Interviewer: The target is ADP-ribose pyrophosphatase from Eubacteriales.

Its sequence is: MIFEEKKIASERIYEGAILNVRRDEVTAVKGHAYREIIEHNGAVAMIAIKDDGNVIMVSQYRYACGRAVLEIPAGKIDKGETDPAQVAARELREETGYTAGNIKYLGKINPSVAYSEEVIYIYAMTDLTPGEQDLDDDEALDVVEYPFGEIYEMAAQGKLIDAKTVAGLLMAKEQLRDILLP

The starting minibinder is: DEFDRLLAEYGLAGKLTPEGTRLFRIAFGIVKRAYEEQGNTNPKDAFEMAYKRFQVYQAREAAQ

Predicted structure:
């Protein structure tokens, strides 16, 4: 049985440089409950495919994971940005240097439904032209390439830990399977 | 380039959408690499197979 929870009260309990947290008091199946919610404007992630079928990946150190993590390129949607596809094009260029001539929406995910509002919109990016990166001063990442079949197999074998990367590879494999696999 | 020459040779130049052409080019690159790894360096074989795969993709998209 599904019980819809309704907001009774809300309090901002943390306001940081990167994220905010609110605590809502809500109606629950047995009285009231508190829900801690991470507020987030959303993000984009990009499956960028070269003409030879190689996928552009990035590797960067993720402090929260304590290691380098292999991911598809991604970026936050800034306040006031209303077209996620344009954000995807800009973020791809900034992180990897590639400009996409074609953008196809694949789908979206919420990586942490239990406590985060974040939605990640996922795009296939094709017709790539190389150019220069435009990384922030505190960013360091490596741009690497994998044949689609290889990186997809790594995801399917549980060798990748990044949720948007696994989800994006799955969506691309299903929606473009007759193009992307030999 | 090689893909464009083959498009023209097979009478397909100008007959595909821009998006379709880009997807077909990707399929060609993938099939060509796989064929060359198996000793087949004739690009027409890869082009024809890639076109068949592209047509399956188009049919699936039209059915959605």
């Amino acid at each position: 049985m599904i019980f819809e929870e309704k907001k009774i009260a809300s309090e901002r309990i943390y306001e940081g440089a990167i994220l905010n947290v609110r605590r809502d008091e809500v109606t629950a199946v047995k009285g009231h409950a508190y829900r801690e919610i991470i507020e987030h404007n959303g993000a984009v992630a990009m499956i960028a495919i070269k003409d030879d079928g190689n996928v552009i990946m990035v590797s960067q150190y993720r402090y929260a994971c304590g290691r380098a993590v292999l991911e598809i390129p991604a970026g936050k949607i800034d306040k006031g940005e209303t077209d996620p596809a344009q954000v995807a094009a800009r973020e791809l260029r900034e992180e990897t240097g590639y400009t996409a001539g074609n953008i196809k929406y694949l789908g979206k995910i919420n990586p942490s439904v239990a406590y985060s509002e974040e939605v990640i919109y996922i795009y296939a990016m094709t017709d790539l032209t190389p150019g220069e990166q435009d990384l922030d001063d505190d960013e360091a990442l490596d741009v690497v390439e994998y044949p689609f079949g290889e990186i997809y197999e790594m995801a399917a074998q549980g060798k990748l830990i990044d949720a948007k990367t696994v989800a994006g590879l799955l969506m691309a494999k299903e929606q473009l399977r007759d193009i992307l696999l030999p | 380039d090689e893909f464009d020459r083959l498009l023209a040779e097979y009478g397909l130049a100008g007959k595909l959408t821009p998006e379709g052409t880009r997807l077909f080019r990707i399929a060609f690159g993938i099939v060509k690499r796989a064929y060359e790894e198996q000793g087949n360096t004739n690009p027409k074989d890869a082009f024809e197979m890639a076109y068949k795969r592209f047509q399956v993709y188009q049919a699936r998209e039209a059915a959605q």

Designer: All structures and binding effects here are computed, and it would take experiments to confirm them.

Interviewer: What does I30->V do in the binder's second helix, where I30 rests against the target's G53, L180 and P182?

Designer: The mutant is predicted to bind better and becomes the parent. V30 leaves G53 and lies along L180, L181 and P182, while binder A34 also reaches P182. The shorter side chain may let the helix settle against the target's hydrophobic tail, despite some lost polar contacts elsewhere.

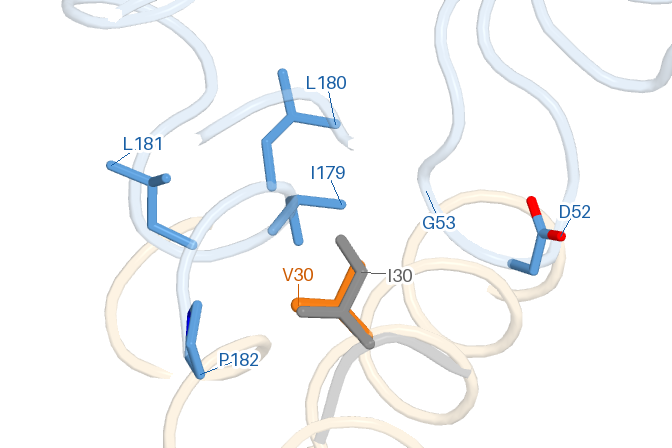
I30->V, with the old side chain gray, the new one orange and target residues blue, including G53 and L180 to P182. Here and below, any dashes link polar atoms that lie close in one sampled model; only those that persist from model to model count as bonds in the text.

Interviewer: In the third helix, binder R60 forms a salt bridge with target D178 but sits near the like-charged R177. How does R60->Q fare?

Designer: It underperforms in silico, so R60 stays. Glutamine only grazes D178, and binder R53 loses its hydrogen bond to that residue's backbone. The salt bridge apparently outweighs the repulsion.

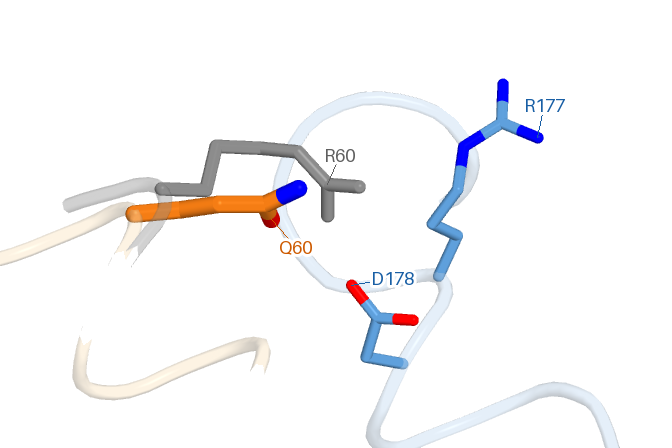
R60->Q beside target R177 and D178.

Interviewer: Binder A27 sits against target I179. What about A27->I?

Designer: That is expected to reduce affinity sharply and is dropped. No reliable bound arrangement emerges, so I can only infer that isoleucine is too bulky here.

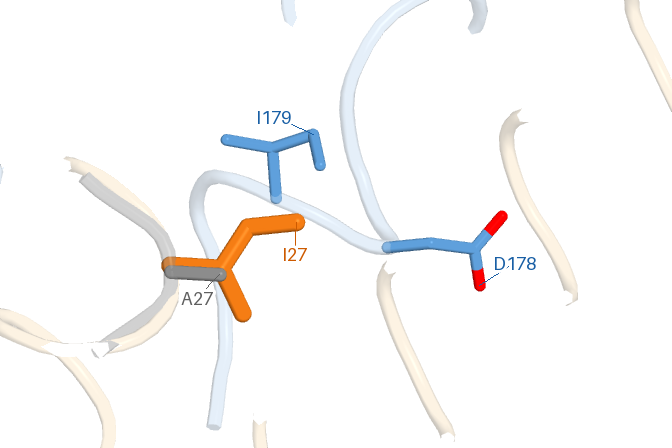
A27->I overlaid on the parent's pose, with target D178 and I179.

Interviewer: And V56->R, where the binder's valine touches target D178?

Designer: Predicted binding is essentially unchanged, and the parent keeps valine. Arginine adds a salt bridge to D178, while binder R33 loses some contact with target D52. The new charge pair may only repay the cost of shedding water and ordering a flexible side chain.

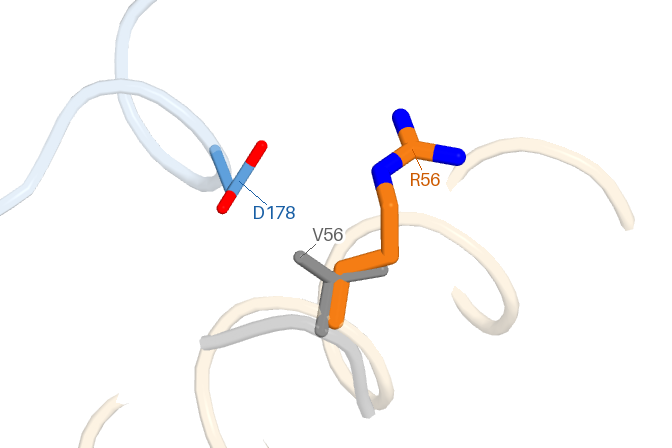
V56->R next to target D178.

Interviewer: Binder A34 meets target P182. What happens with A34->H?

Designer: This mutation is predicted to boost binding and is carried forward. Histidine meets the same proline, and its ring plausibly covers more of it than a methyl group can.

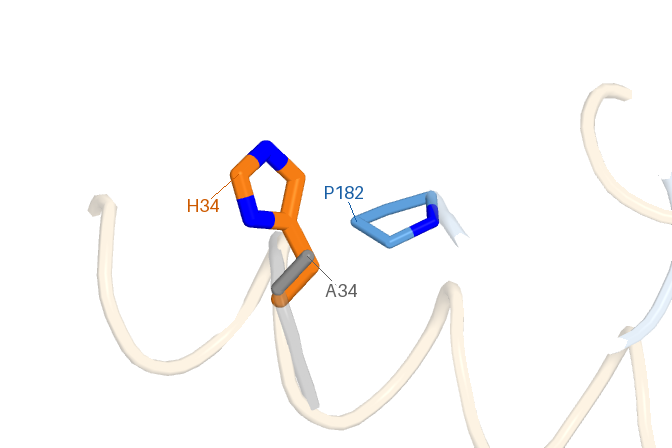
A34->H with target P182.

Interviewer: Binder R33 makes a salt bridge with target D52 and hydrogen-bonds to its backbone and to N54. What does R33->Q do?

Designer: The mutant is predicted to bind worse, so arginine remains. Q33 hardly reaches either residue, and binder E61 loses its salt bridge to target K104. The acidic loop seems to need arginine's length and charge.

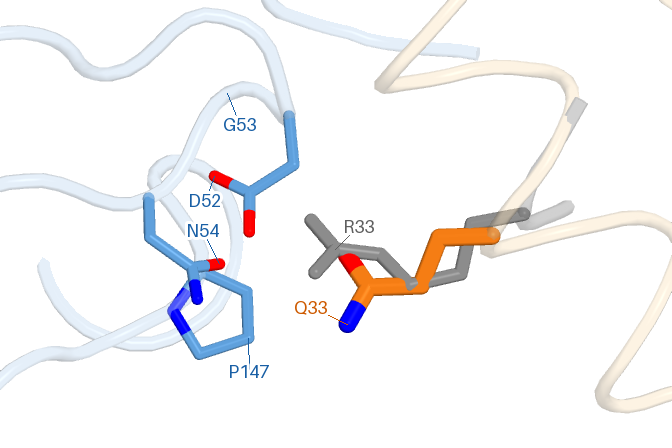
R33->Q near target D52, G53, N54 and P147.

Interviewer: How about L23->D+G29->H? Binder L23 leans on target I179, while G29 just brushes D51 and D52.

Designer: Together they are expected to reduce affinity, and neither is kept. H29 lies against D51 and D52, and D23 still touches I179, but binder I26 loses target T126 and I179. A charge beside hydrophobic I179 may be costly, though either mutation could be responsible.

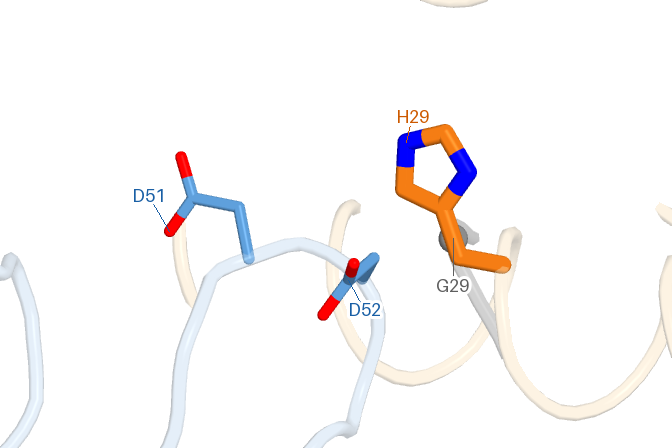
G29->H beside target D51 and D52.

Interviewer: Binder Y57 covers target L176 and I179. What comes of Y57->D?

Designer: It underperforms badly in silico, and tyrosine stays. The binder cannot be placed with confidence. Probably a short, charged side chain is a poor substitute for an aromatic ring on this hydrophobic patch.

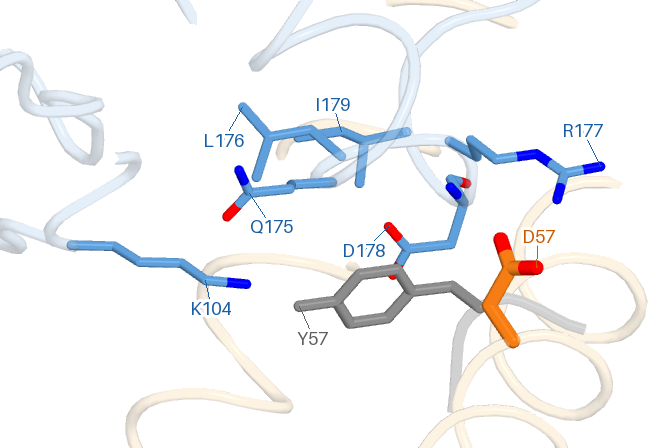
Y57->D among target K104, L176, I179 and neighbors.

Interviewer: What about R33->A+R53->M? Binder R33 holds target D52 and N54. Binder R53 hydrogen-bonds to the backbone of target R177, D178 and L181, pairs with D178's charge and touches P182.

Designer: The mutant is predicted to bind far worse and is set aside, with no dependable bound structure. Neither replacement offers arginine's charge or side-chain hydrogen bond donors, which likely matters, but I cannot separate their effects.

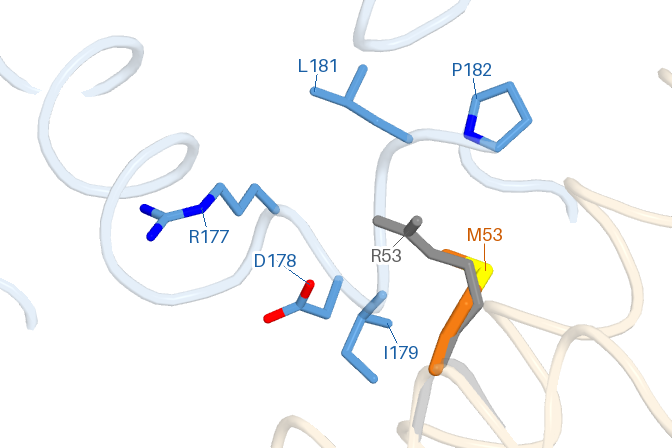
R53->M overlaid on the parent's pose, with target R177, D178, L181 and P182.

Interviewer: Binder R22 forms a salt bridge with target D127, and V56 touches target D178. How does R22->S+V56->A do?

Designer: It strongly outperforms the parent in silico and replaces it. S22 hydrogen-bonds to target T126, and A56 still touches D178. Binder Y57 gains a hydrogen bond to target K104, while binder R33 and R60 nestle against target D52 and R177, respectively. Smaller side chains may let both helices seat better, but the credit belongs to the pair.

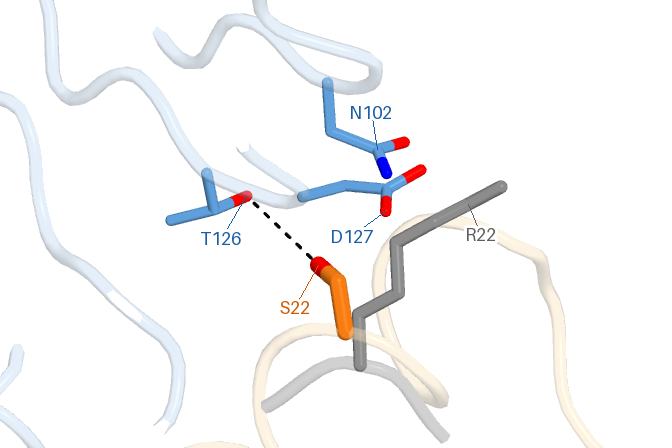
R22->S with target N102, T126 and D127.

Interviewer: In this parent, A27 still faces target I179. What does A27->I do here?

Designer: Again it is predicted to diminish binding greatly, so alanine stays. I27 touches target D178 and I179, but binder V30 loses L180 and L181, and binder S22 shifts from T126 to D127. That suggests the extra bulk displaces the helix.

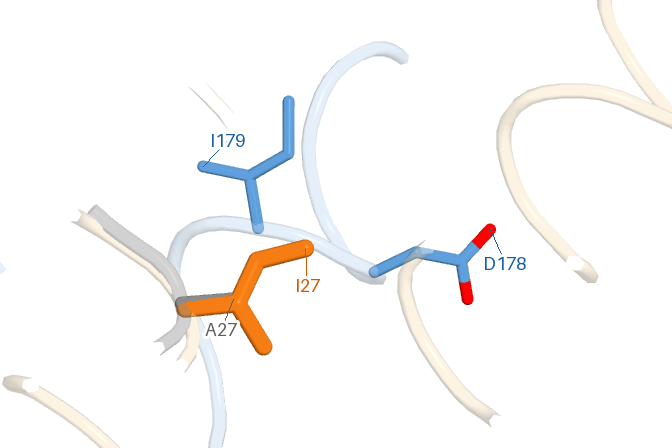
A27->I beside target D178 and I179.

Interviewer: And Y57->W, with the binder's tyrosine now bonded to target K104 and lying on L176 and I179?

Designer: It performs about the same in silico and is not adopted. Tryptophan keeps both hydrophobic contacts and hydrogen-bonds to the backbone of target Q175 instead, while binder R53 loses its salt bridge to D178. Either large aromatic ring seems to suit the patch.

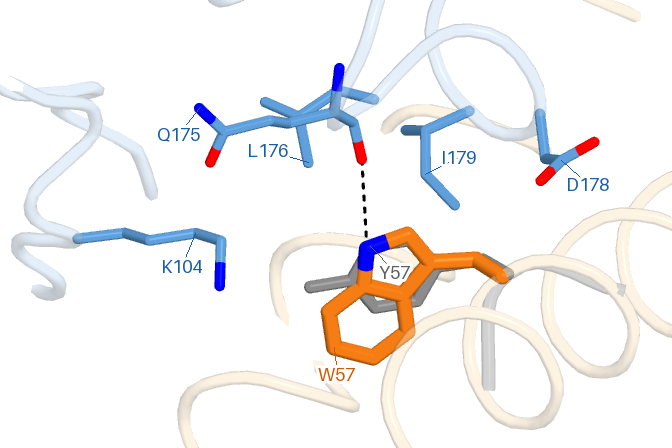
Y57->W with target K104, Q175, L176 and I179.

Interviewer: What of I26->N+R53->Y? Binder I26 nestles among target I49, D51, T126 and I179, and binder R53 engages D178 and the surrounding backbone.

Designer: A large drop in affinity is expected, so the parent stands. There is no trustworthy placement to inspect. Asparagine may be too polar for that pocket, and tyrosine probably cannot reproduce arginine's bonds, but their shares are unknown.

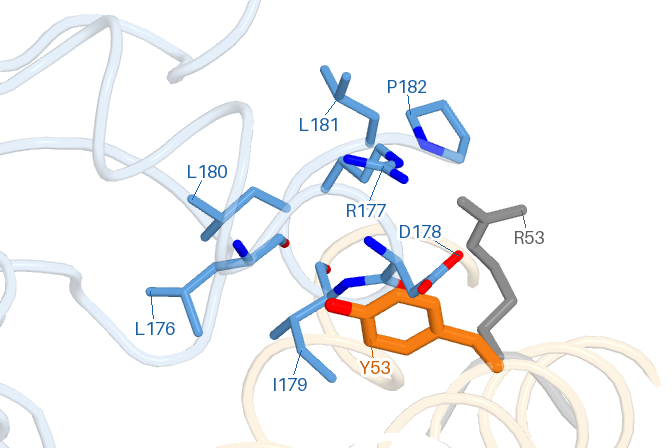
R53->Y overlaid on the parent's pose, with target L176 through P182.

Interviewer: How does L23->I fare, at the binder leucine touching target I179?

Designer: It is predicted to bind worse, and leucine is retained. I23 still touches I179, while binder R53 loses its salt bridge to D178. The local contacts do not explain the result.

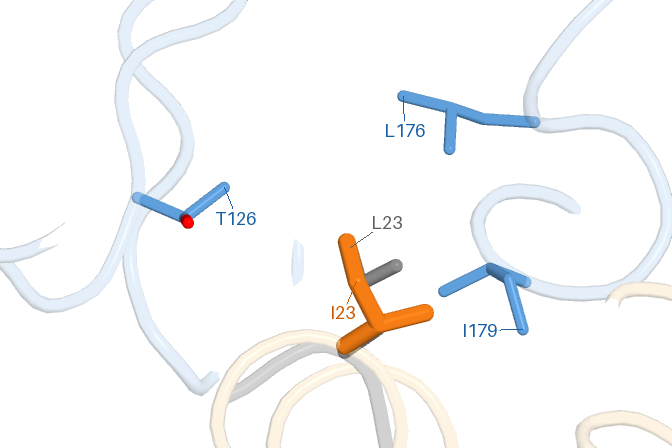
L23->I near target T126, L176 and I179.

Interviewer: And L23->P+R60->P? That changes the same leucine on I179, plus the binder arginine lying against target R177 and pairing with D178.

Designer: The pair is predicted to diminish binding severely and is discarded. P23 still meets I179, but P60 has no consistent partner, and binder R53 loses its salt bridge and its backbone bonds to R177 and D178. Proline lacks the amide hydrogen that helices rely on, so either mutation may distort its helix.

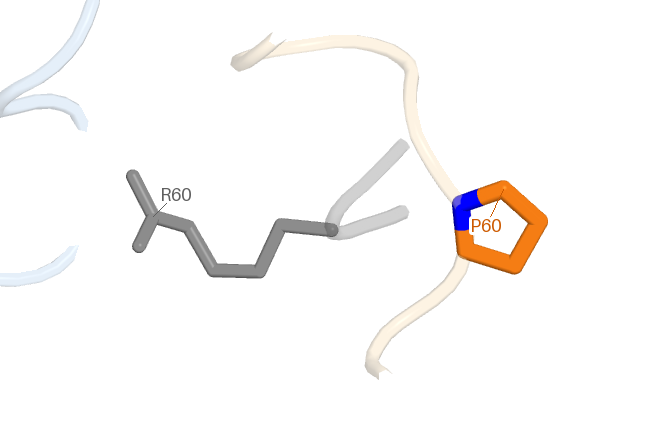
R60->P, with the parent overlaid on the mutant's pose and no target residue near enough to draw.

Interviewer: Which design comes out best overall?

Designer: The one carrying R22->S+I30->V+A34->H+V56->A. It is predicted to bind far better than the start, with a confidently modelled interface.

Its sequence is: DEFDRLLAEYGLAGKLTPEGTSLFRIAFGVVKRHYEEQGNTNPKDAFEMAYKRFQAYQAREAAQ

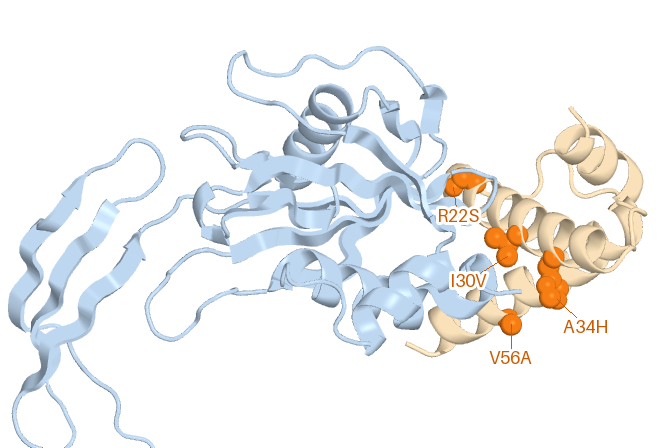
The final complex, with the target pale blue, the binder pale orange and side chains that differ from the start as orange spheres.

Interviewer: What does this target want from a binder?

Designer: The predictions favor hydrophobic cover around target I179, supplied by binder L23, I26, a small A27 and tyrosine or tryptophan at 57. Along the target's tail, they prefer a compact valine at binder position 30 and histidine at 34.

Around that core they favor arginines on the binder: R33 for target D52 and N54, R60 for D178, and probably R53 for D178 and the nearby backbone. Small residues at 22 and 56 are favored as a pair, even at the price of a salt bridge. The evidence for I26 and R53 likewise comes only from their contacts and from double mutants.

They argue against bulk at 27, aspartate at 57, replacing L23 or those arginines, and prolines in the contacting helices.